Interviewer: The target is a bacterial toxin: MQKVDFNDVMVAINRGNILDIVHHPQRKKYPNQRIFIIQINQYAYLVPFIEDEEKIFLKTIYPSRKATKDYIINK

The starting nanobody, numbered straight along its chain, is: QVQLQESGGGLVQPGGSLRLSCAASGSSFSKNSMGWYRQDPGKGRELVALIFINGFPIYAGSVKGRFTISRDNAKNTVYLEMSSLKPEDTAVYYCNAERRSGGGELEKFWGQGTQVTVSS

In silico complex, binder last:
Amino acid sequence: MQKVDFNDVMVAINRGNILDIVHHPQRKKYPNQRIFIIQINQYAYLVPFIEDEEKIFLKTIYPSRKATKDYIINK
Amino acid sequence: QVQLQESGGGLVQPGGSLRLSCAASGSSFSKNSMGWYRQDPGKGRELVALIFINGFPIYAGSVKGRFTISRDNAKNTVYLEMSSLKPEDTAVYYCNAERRSGGGELEKFWGQGTQVTVSS
Repeated sequence: MQKVDFNDVMVAINRGNILDIVHHPQRKKYPNQRIFIIQINQYAYLVPFIEDEEKIFLKTIYPSRKATKDYIINK
Repeated sequence: QVQLQESGGGLVQPGGSLRLSCAASGSSFSKNSMGWYRQDPGKGRELVALIFINGFPIYAGSVKGRFTISRDNAKNTVYLEMSSLKPEDTAVYYCNAERRSGGGELEKFWGQGTQVTVSS
């Protein structure tokens, strides 16, 4: 099975598999970042991002056991 | 300071349509992403739709294909066109804006909410 990449993330976003959008919890270090919480294959991924007038910049992809529990299993 | 005022909610039958509007006061409207969230009693707010600064819209899976978000920067207004409404869409709908503060931090602003009730 291939590792989740940014193309997989964009497919999920375009399909509406967005569970939430939150501010980055490290507000002092990342004051301008938000995080997509997205679902891929029954698992939640955190994707920090920023935006400007032209595009949305995705920073990285983290699988999250806690978000999977909070947004998928215990929802 | 940004102030948001929703309108357009009401009672509608299943399969019906509504248009929500959110008027923003402030000269920085075009530099913020705007969105709609909804909340059932006793639950947290959930994302419905968001339109980014560049105009790109995203939707929750439960509403994709039925709802359309748009913005009119000249009128400082964001819209949510809702069609094929279901009882599950019953909620208080909140307009949201994300603005960069003078210190560079993102700041969320919320409207007061407008009730949408989908019932026979």

Designer: All structures and binding effects here come from computation rather than measurement.

Interviewer: The binder's F52, in CDR2, rests against target F36, F49, E51 and I56. Should I prioritize F to R at position 52?

Designer: No, predicted binding falls sharply, and no reliable pose emerges. A charged side chain probably suits this largely hydrophobic patch poorly.

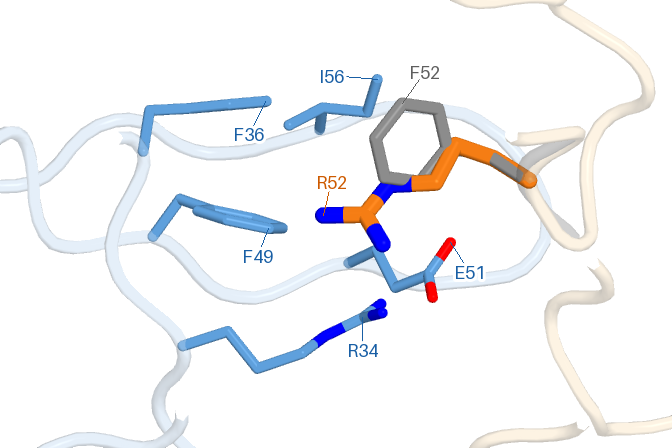
F to R at position 52, overlaid on the earlier pose, with the old side chain gray, the new one orange and target F36, F49, E51 and I56 blue. Only one of the repeated predictions is pictured each time, with dashes for its possible hydrogen bonds; some don't hold up in repeat predictions, and the text doesn't count them.

Interviewer: In CDR3, L106 touches target N32 and R34, while its backbone hydrogen-bonds to R27 and P31. Would L to V at position 106 strengthen the grip?

Designer: No, the modelled grip is far weaker, with no clear placement. Valine is shorter and branches near the backbone, which may disturb both packing and hydrogen bonds.

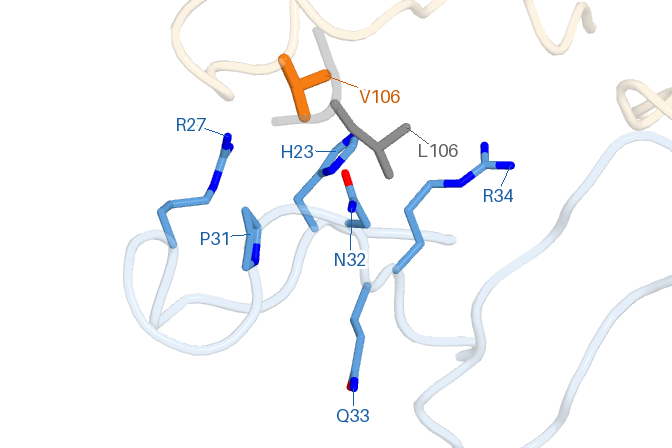
L to V at position 106, near target R27, P31, N32 and R34.

Interviewer: CDR2's N54 touches target E54 and hydrogen-bonds to its backbone. Would you expect N to S at position 54 to help engagement?

Designer: Yes, it is predicted to help, and this becomes the current lead. Serine still touches target E54, but the hydrogen bond goes, as does binder E98's packing against target R34. The contacts don't explain the gain.

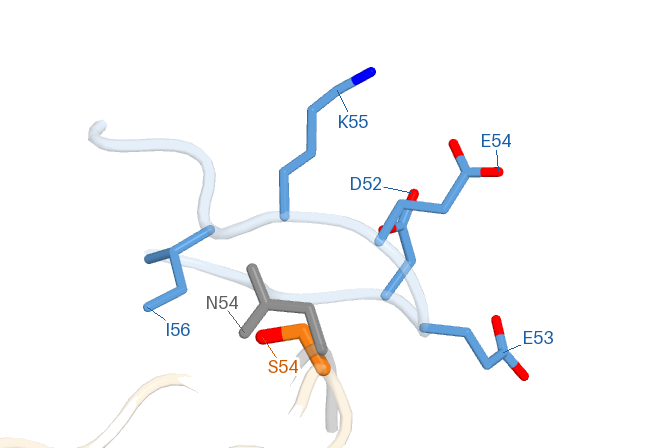
N to S at position 54, beside target E53, E54 and K55.

Interviewer: In CDR2, I53 touches target E51 and E53, and P57 has no steady partner. CDR3's R100 grazes target N32. So if I introduce I to R at position 53, P to A at 57 and R to E at 100, does binding go down?

Designer: No, predicted binding goes up, and all three join S54 in the current lead. R53 keeps a backbone hydrogen bond to target E51, adds contact with D52 and forms a salt bridge with E53. Binder E100 hydrogen-bonds to target N32, while A57 stays unengaged. A positive charge plausibly suits that acidic stretch, but no swap can take the credit alone.

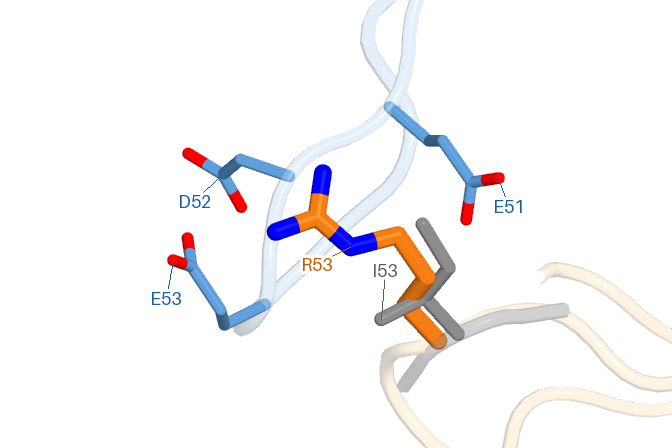
I to R at position 53, beside target E51, D52 and E53.

Interviewer: The binder's R53 and S54 meet that stretch, while CDR3's E98 hydrogen-bonds to target H23 and pairs with R34. Should I prioritize R to I at position 53, S to N at 54 and E to Y at 98?

Designer: No, computed binding falls steeply, without a dependable pose. Reversing two earlier swaps and removing E98's charge could each contribute.

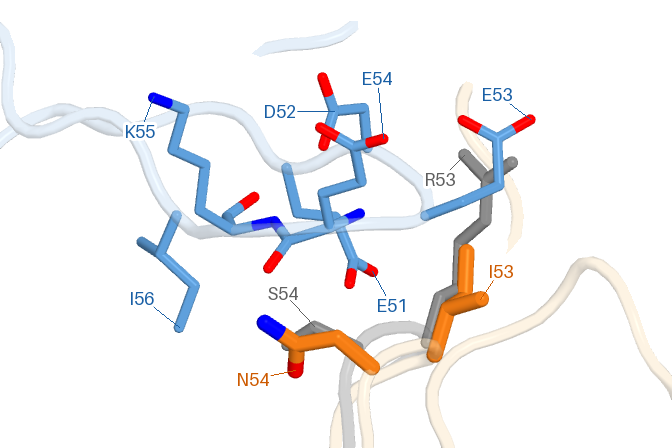
R to I at position 53 and S to N at 54, overlaid on the earlier pose near target E51, E53 and E54.

Interviewer: CDR1's S30 has no lasting target contact. Would S to R at position 30 strengthen the grip?

Designer: No, predicted binding stays roughly where it was, so the current lead stands. Arginine only brushes target E53, probably too lightly to matter.

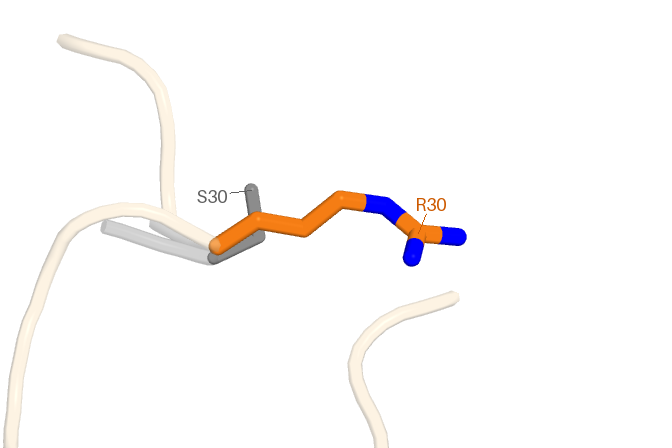
S to R at position 30, with no target residue close enough to draw.

Interviewer: CDR3's G102 also lacks a steady partner. Would you expect G to S at position 102 to help?

Designer: No, modelled engagement seems unaffected, and the swap isn't kept. Serine finds no partner either, which likely explains it.

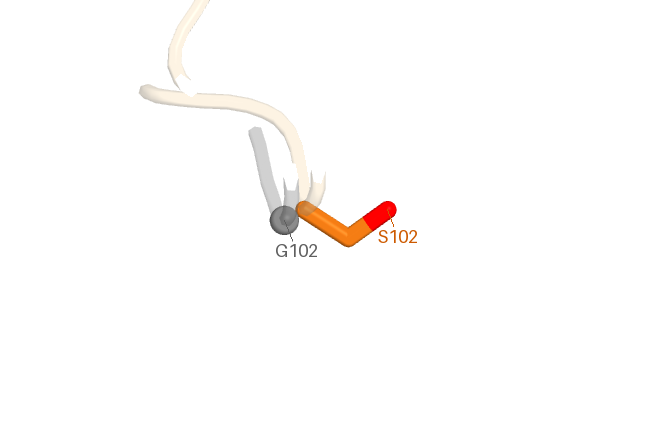
G to S at position 102, with no target residue within drawing range.

Interviewer: Binder E100 hydrogen-bonds to target N32. If I introduce E to Y at position 100, does binding go down?

Designer: Yes, it drops a long way in the prediction. The binder adopts a different pose, with tyrosine against target M10. The bulky ring may fit poorly at the original site.

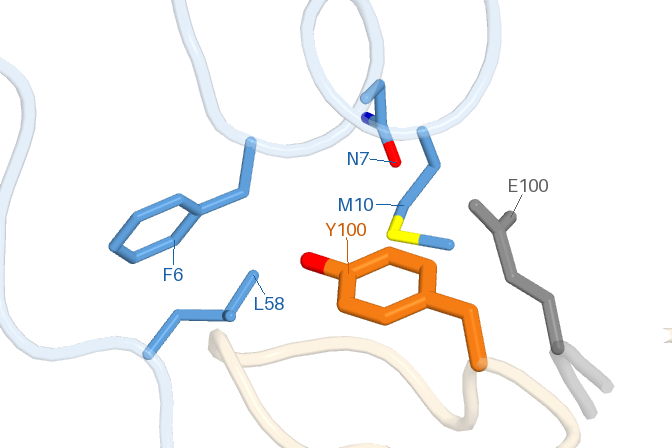
E to Y at position 100, with the old binder laid onto the new pose near target F6, N7, M10 and L58.

Interviewer: In CDR2, F52 covers the hydrophobic patch, F56 touches target I56, and I58 meets target I13 and I18. Should I prioritize F to H at position 52, F to L at 56 and I to L at 58?

Designer: No, expected binding falls heavily, and the placement is uncertain. Hydrophobic packing probably suffers, though this trial can't apportion the loss.

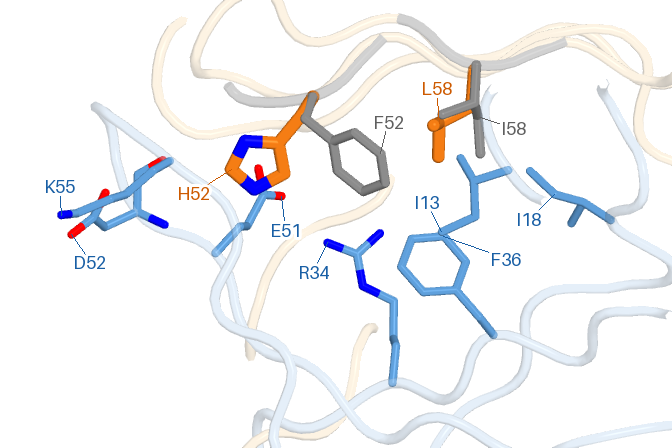
F to H at position 52 and I to L at 58, overlaid on the earlier pose near target I13, I18 and F36.

Interviewer: Binder S54 lies against target E54. Would S to E at position 54 strengthen the grip?

Designer: No, it greatly weakens the predicted grip, leaving no convincing pose. The target's acidic loop likely repels the added negative charge.

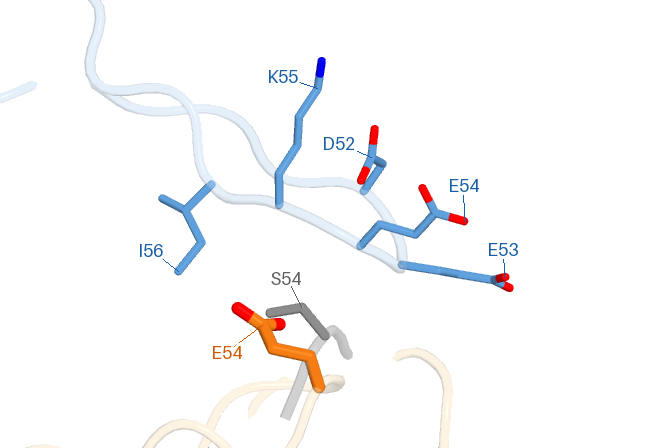
S to E at position 54, beside target D52, E53 and E54.

Interviewer: The binder's F52 sits on the hydrophobic patch, R53 pairs with target E53, and E100 bonds to target N32. Would you expect F to Y at position 52, R to D at 53 and E to K at 100 to help?

Designer: No, they should severely hinder modelled engagement, and no trustworthy pose appears. Aspartate facing the acidic stretch is one suspect, but the added hydroxyl and the other charge reversal may matter too.

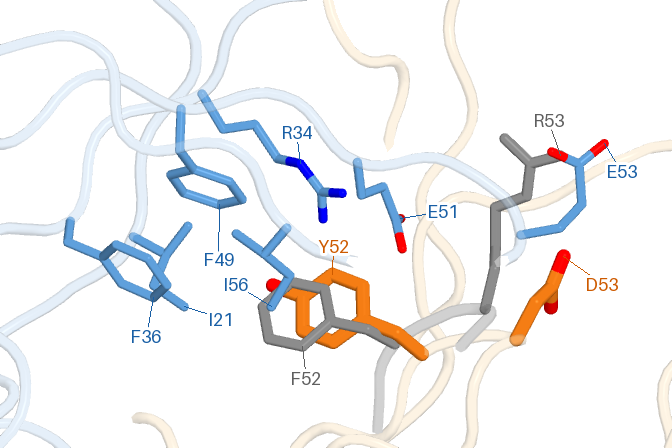
F to Y at position 52 and R to D at 53, overlaid on the earlier pose near target F36, F49, E51 and E53.

Interviewer: Binder S54 touches target E54, CDR2's Y59 skims target G16, and CDR3's G104 grazes target P31 and N32. If I introduce S to E at position 54, Y to D at 59 and G to A at 104, does binding go down?

Designer: Yes, predicted binding drops sharply, with the pose unresolved. Glutamate at 54 does that alone, so we learn little about the other two swaps.

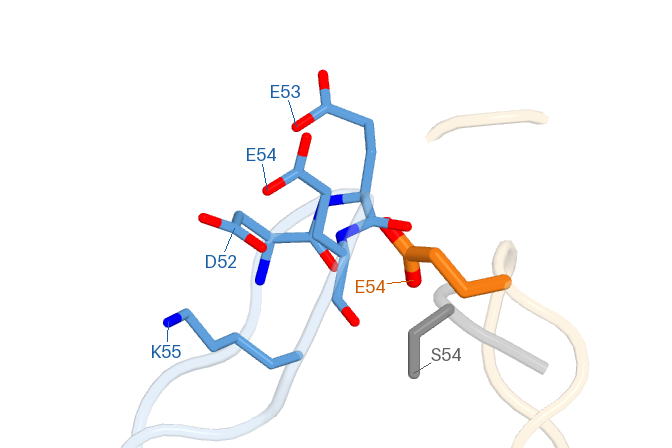
S to E at position 54, overlaid on the earlier pose near target D52, E53, E54 and K55.

Interviewer: The binder's F52 and R53 meet the hydrophobic patch and acidic stretch. Its L106 now touches target H23, N32 and R34 and bonds backbone to backbone with P31. Should I prioritize F to V at position 52, R to P at 53 and L to I at 106?

Designer: No, computed binding falls far below the current lead's, with no secure placement. Valine covers less surface, proline lacks both the charge and a backbone NH, and isoleucine branches differently. Any could be responsible.

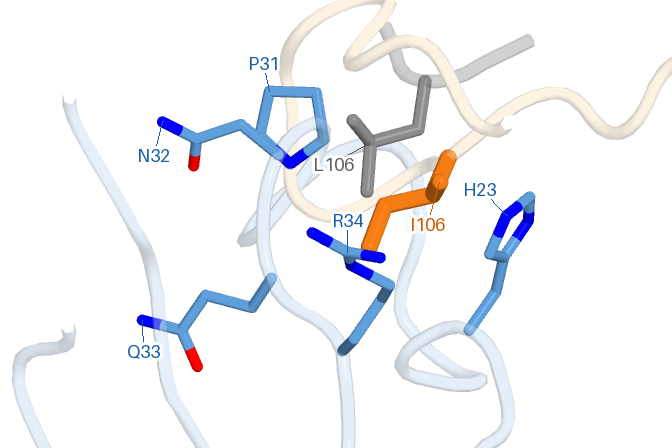
L to I at position 106, overlaid on the earlier pose near target H23, P31, N32 and R34.

Interviewer: Given those same leucine contacts, would L to H at position 106 strengthen the grip?

Designer: No, it weakens the modelled grip. Histidine still touches target H23, N32 and R34, but hydrogen-bonds to the backbone of N32 rather than P31. Binder E98 also loses its bond to target H23. The two lost bonds may outweigh the new one.

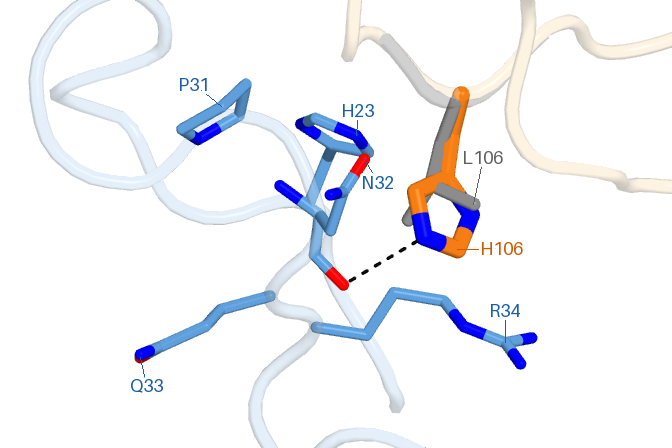
L to H at position 106, among target H23, P31, N32 and R34.

Interviewer: CDR1's K31 has no steady partner, while binder F52 covers the hydrophobic patch and F56 touches target I56. Would you expect K to H at position 31, with F to V at both 52 and 56, to help?

Designer: No, predicted engagement is much poorer, without a credible pose. Two small valines probably can't replace the rings' packing, although no swap is isolated.

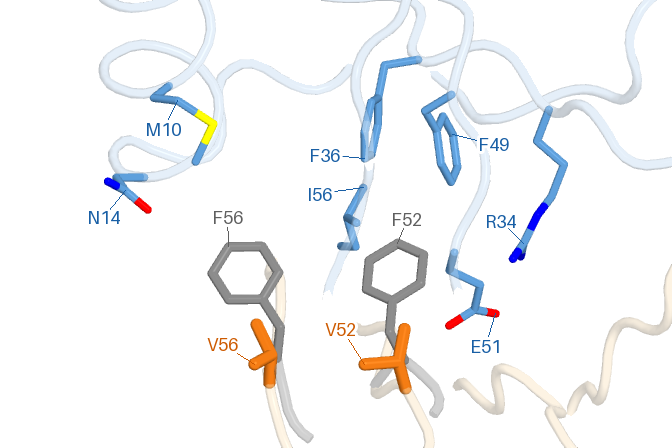
F to V at positions 52 and 56, overlaid on the earlier pose near target F36, F49 and I56.

Interviewer: Binder K31 is unengaged, E100 bonds to target N32, and CDR3's K108 brushes target I21 and H23. If I introduce K to H at position 31, E to D at 100 and K to L at 108, does binding go down?

Designer: Yes, computed binding drops steeply. H31 and D100 make no steady contact, and L108 only grazes target H23. The binder's own N32 gains contact with target E51, but R53 loses its packing there and its salt bridge, and L106 loses its bond to target P31. Aspartate may be too short, though the wider losses could stem from any of the swaps.

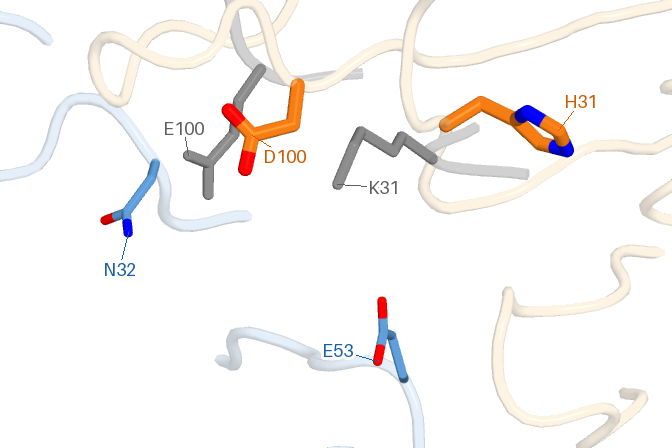
E to D at position 100 and K to H at 31, with target N32 and E53.

Interviewer: Binder L106 lies against target H23, N32 and R34 and bonds to P31. Should I prioritize L to N at position 106?

Designer: No, predicted binding falls greatly. Asparagine touches and hydrogen-bonds to target H23 but loses the other contacts, suggesting that one polar bond can't replace leucine's broader fit.

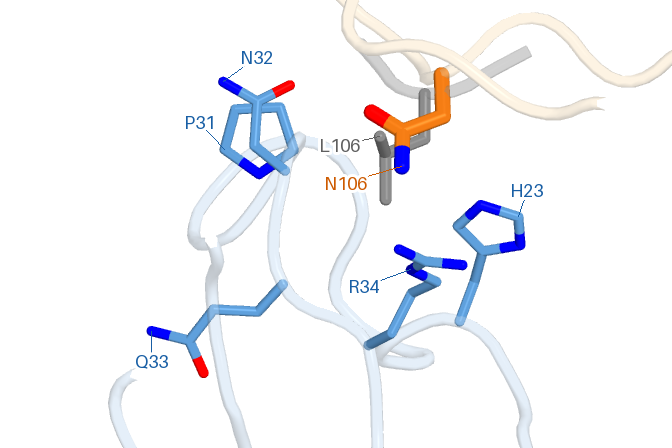
L to N at position 106, near target H23, P31, N32 and R34.

Interviewer: Which design comes out best overall?

Designer: The one carrying I to R at position 53, N to S at 54, P to A at 57 and R to E at 100. It is predicted to bind better than the start, with moderate confidence in its interface: QVQLQESGGGLVQPGGSLRLSCAASGSSFSKNSMGWYRQDPGKGRELVALIFRSGFAIYAGSVKGRFTISRDNAKNTVYLEMSSLKPEDTAVYYCNAERESGGGELEKFWGQGTQVTVSS

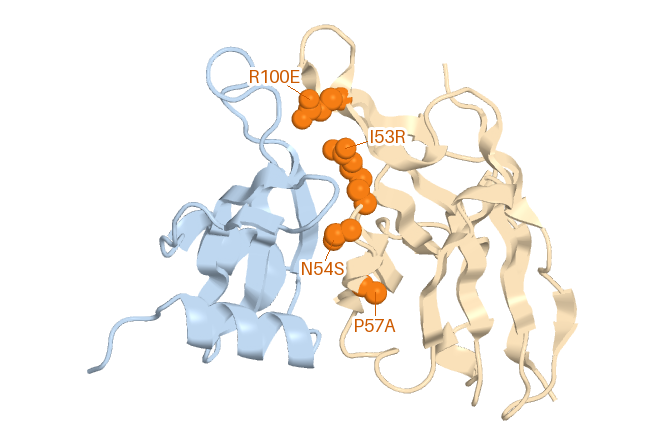
The whole final complex, with the target pale blue, the binder pale orange and side chains that differ from the start as orange spheres.

Interviewer: What does this target want from a binder?

Designer: In CDR2, the predictions favor phenylalanine at 52 on the hydrophobic patch and a small, neutral serine at 54 beside the acidic loop. They also favor designs with positive R53 and hydrophobic F56 and I58, though that evidence comes from combined swaps.

In CDR3, they favor leucine at 106 against target H23, N32 and R34. Glutamates at 98 and 100 supply polar bonds to that same surface, with less certain individual value. Binder S33, L47, G61 and K64 also make contacts but are never varied.

The predictions argue against arginine at 52, glutamate at 54, tyrosine at 100, and valine, histidine or asparagine at 106. The swaps at 30 and 102, away from the main contacts, offer no computed gain.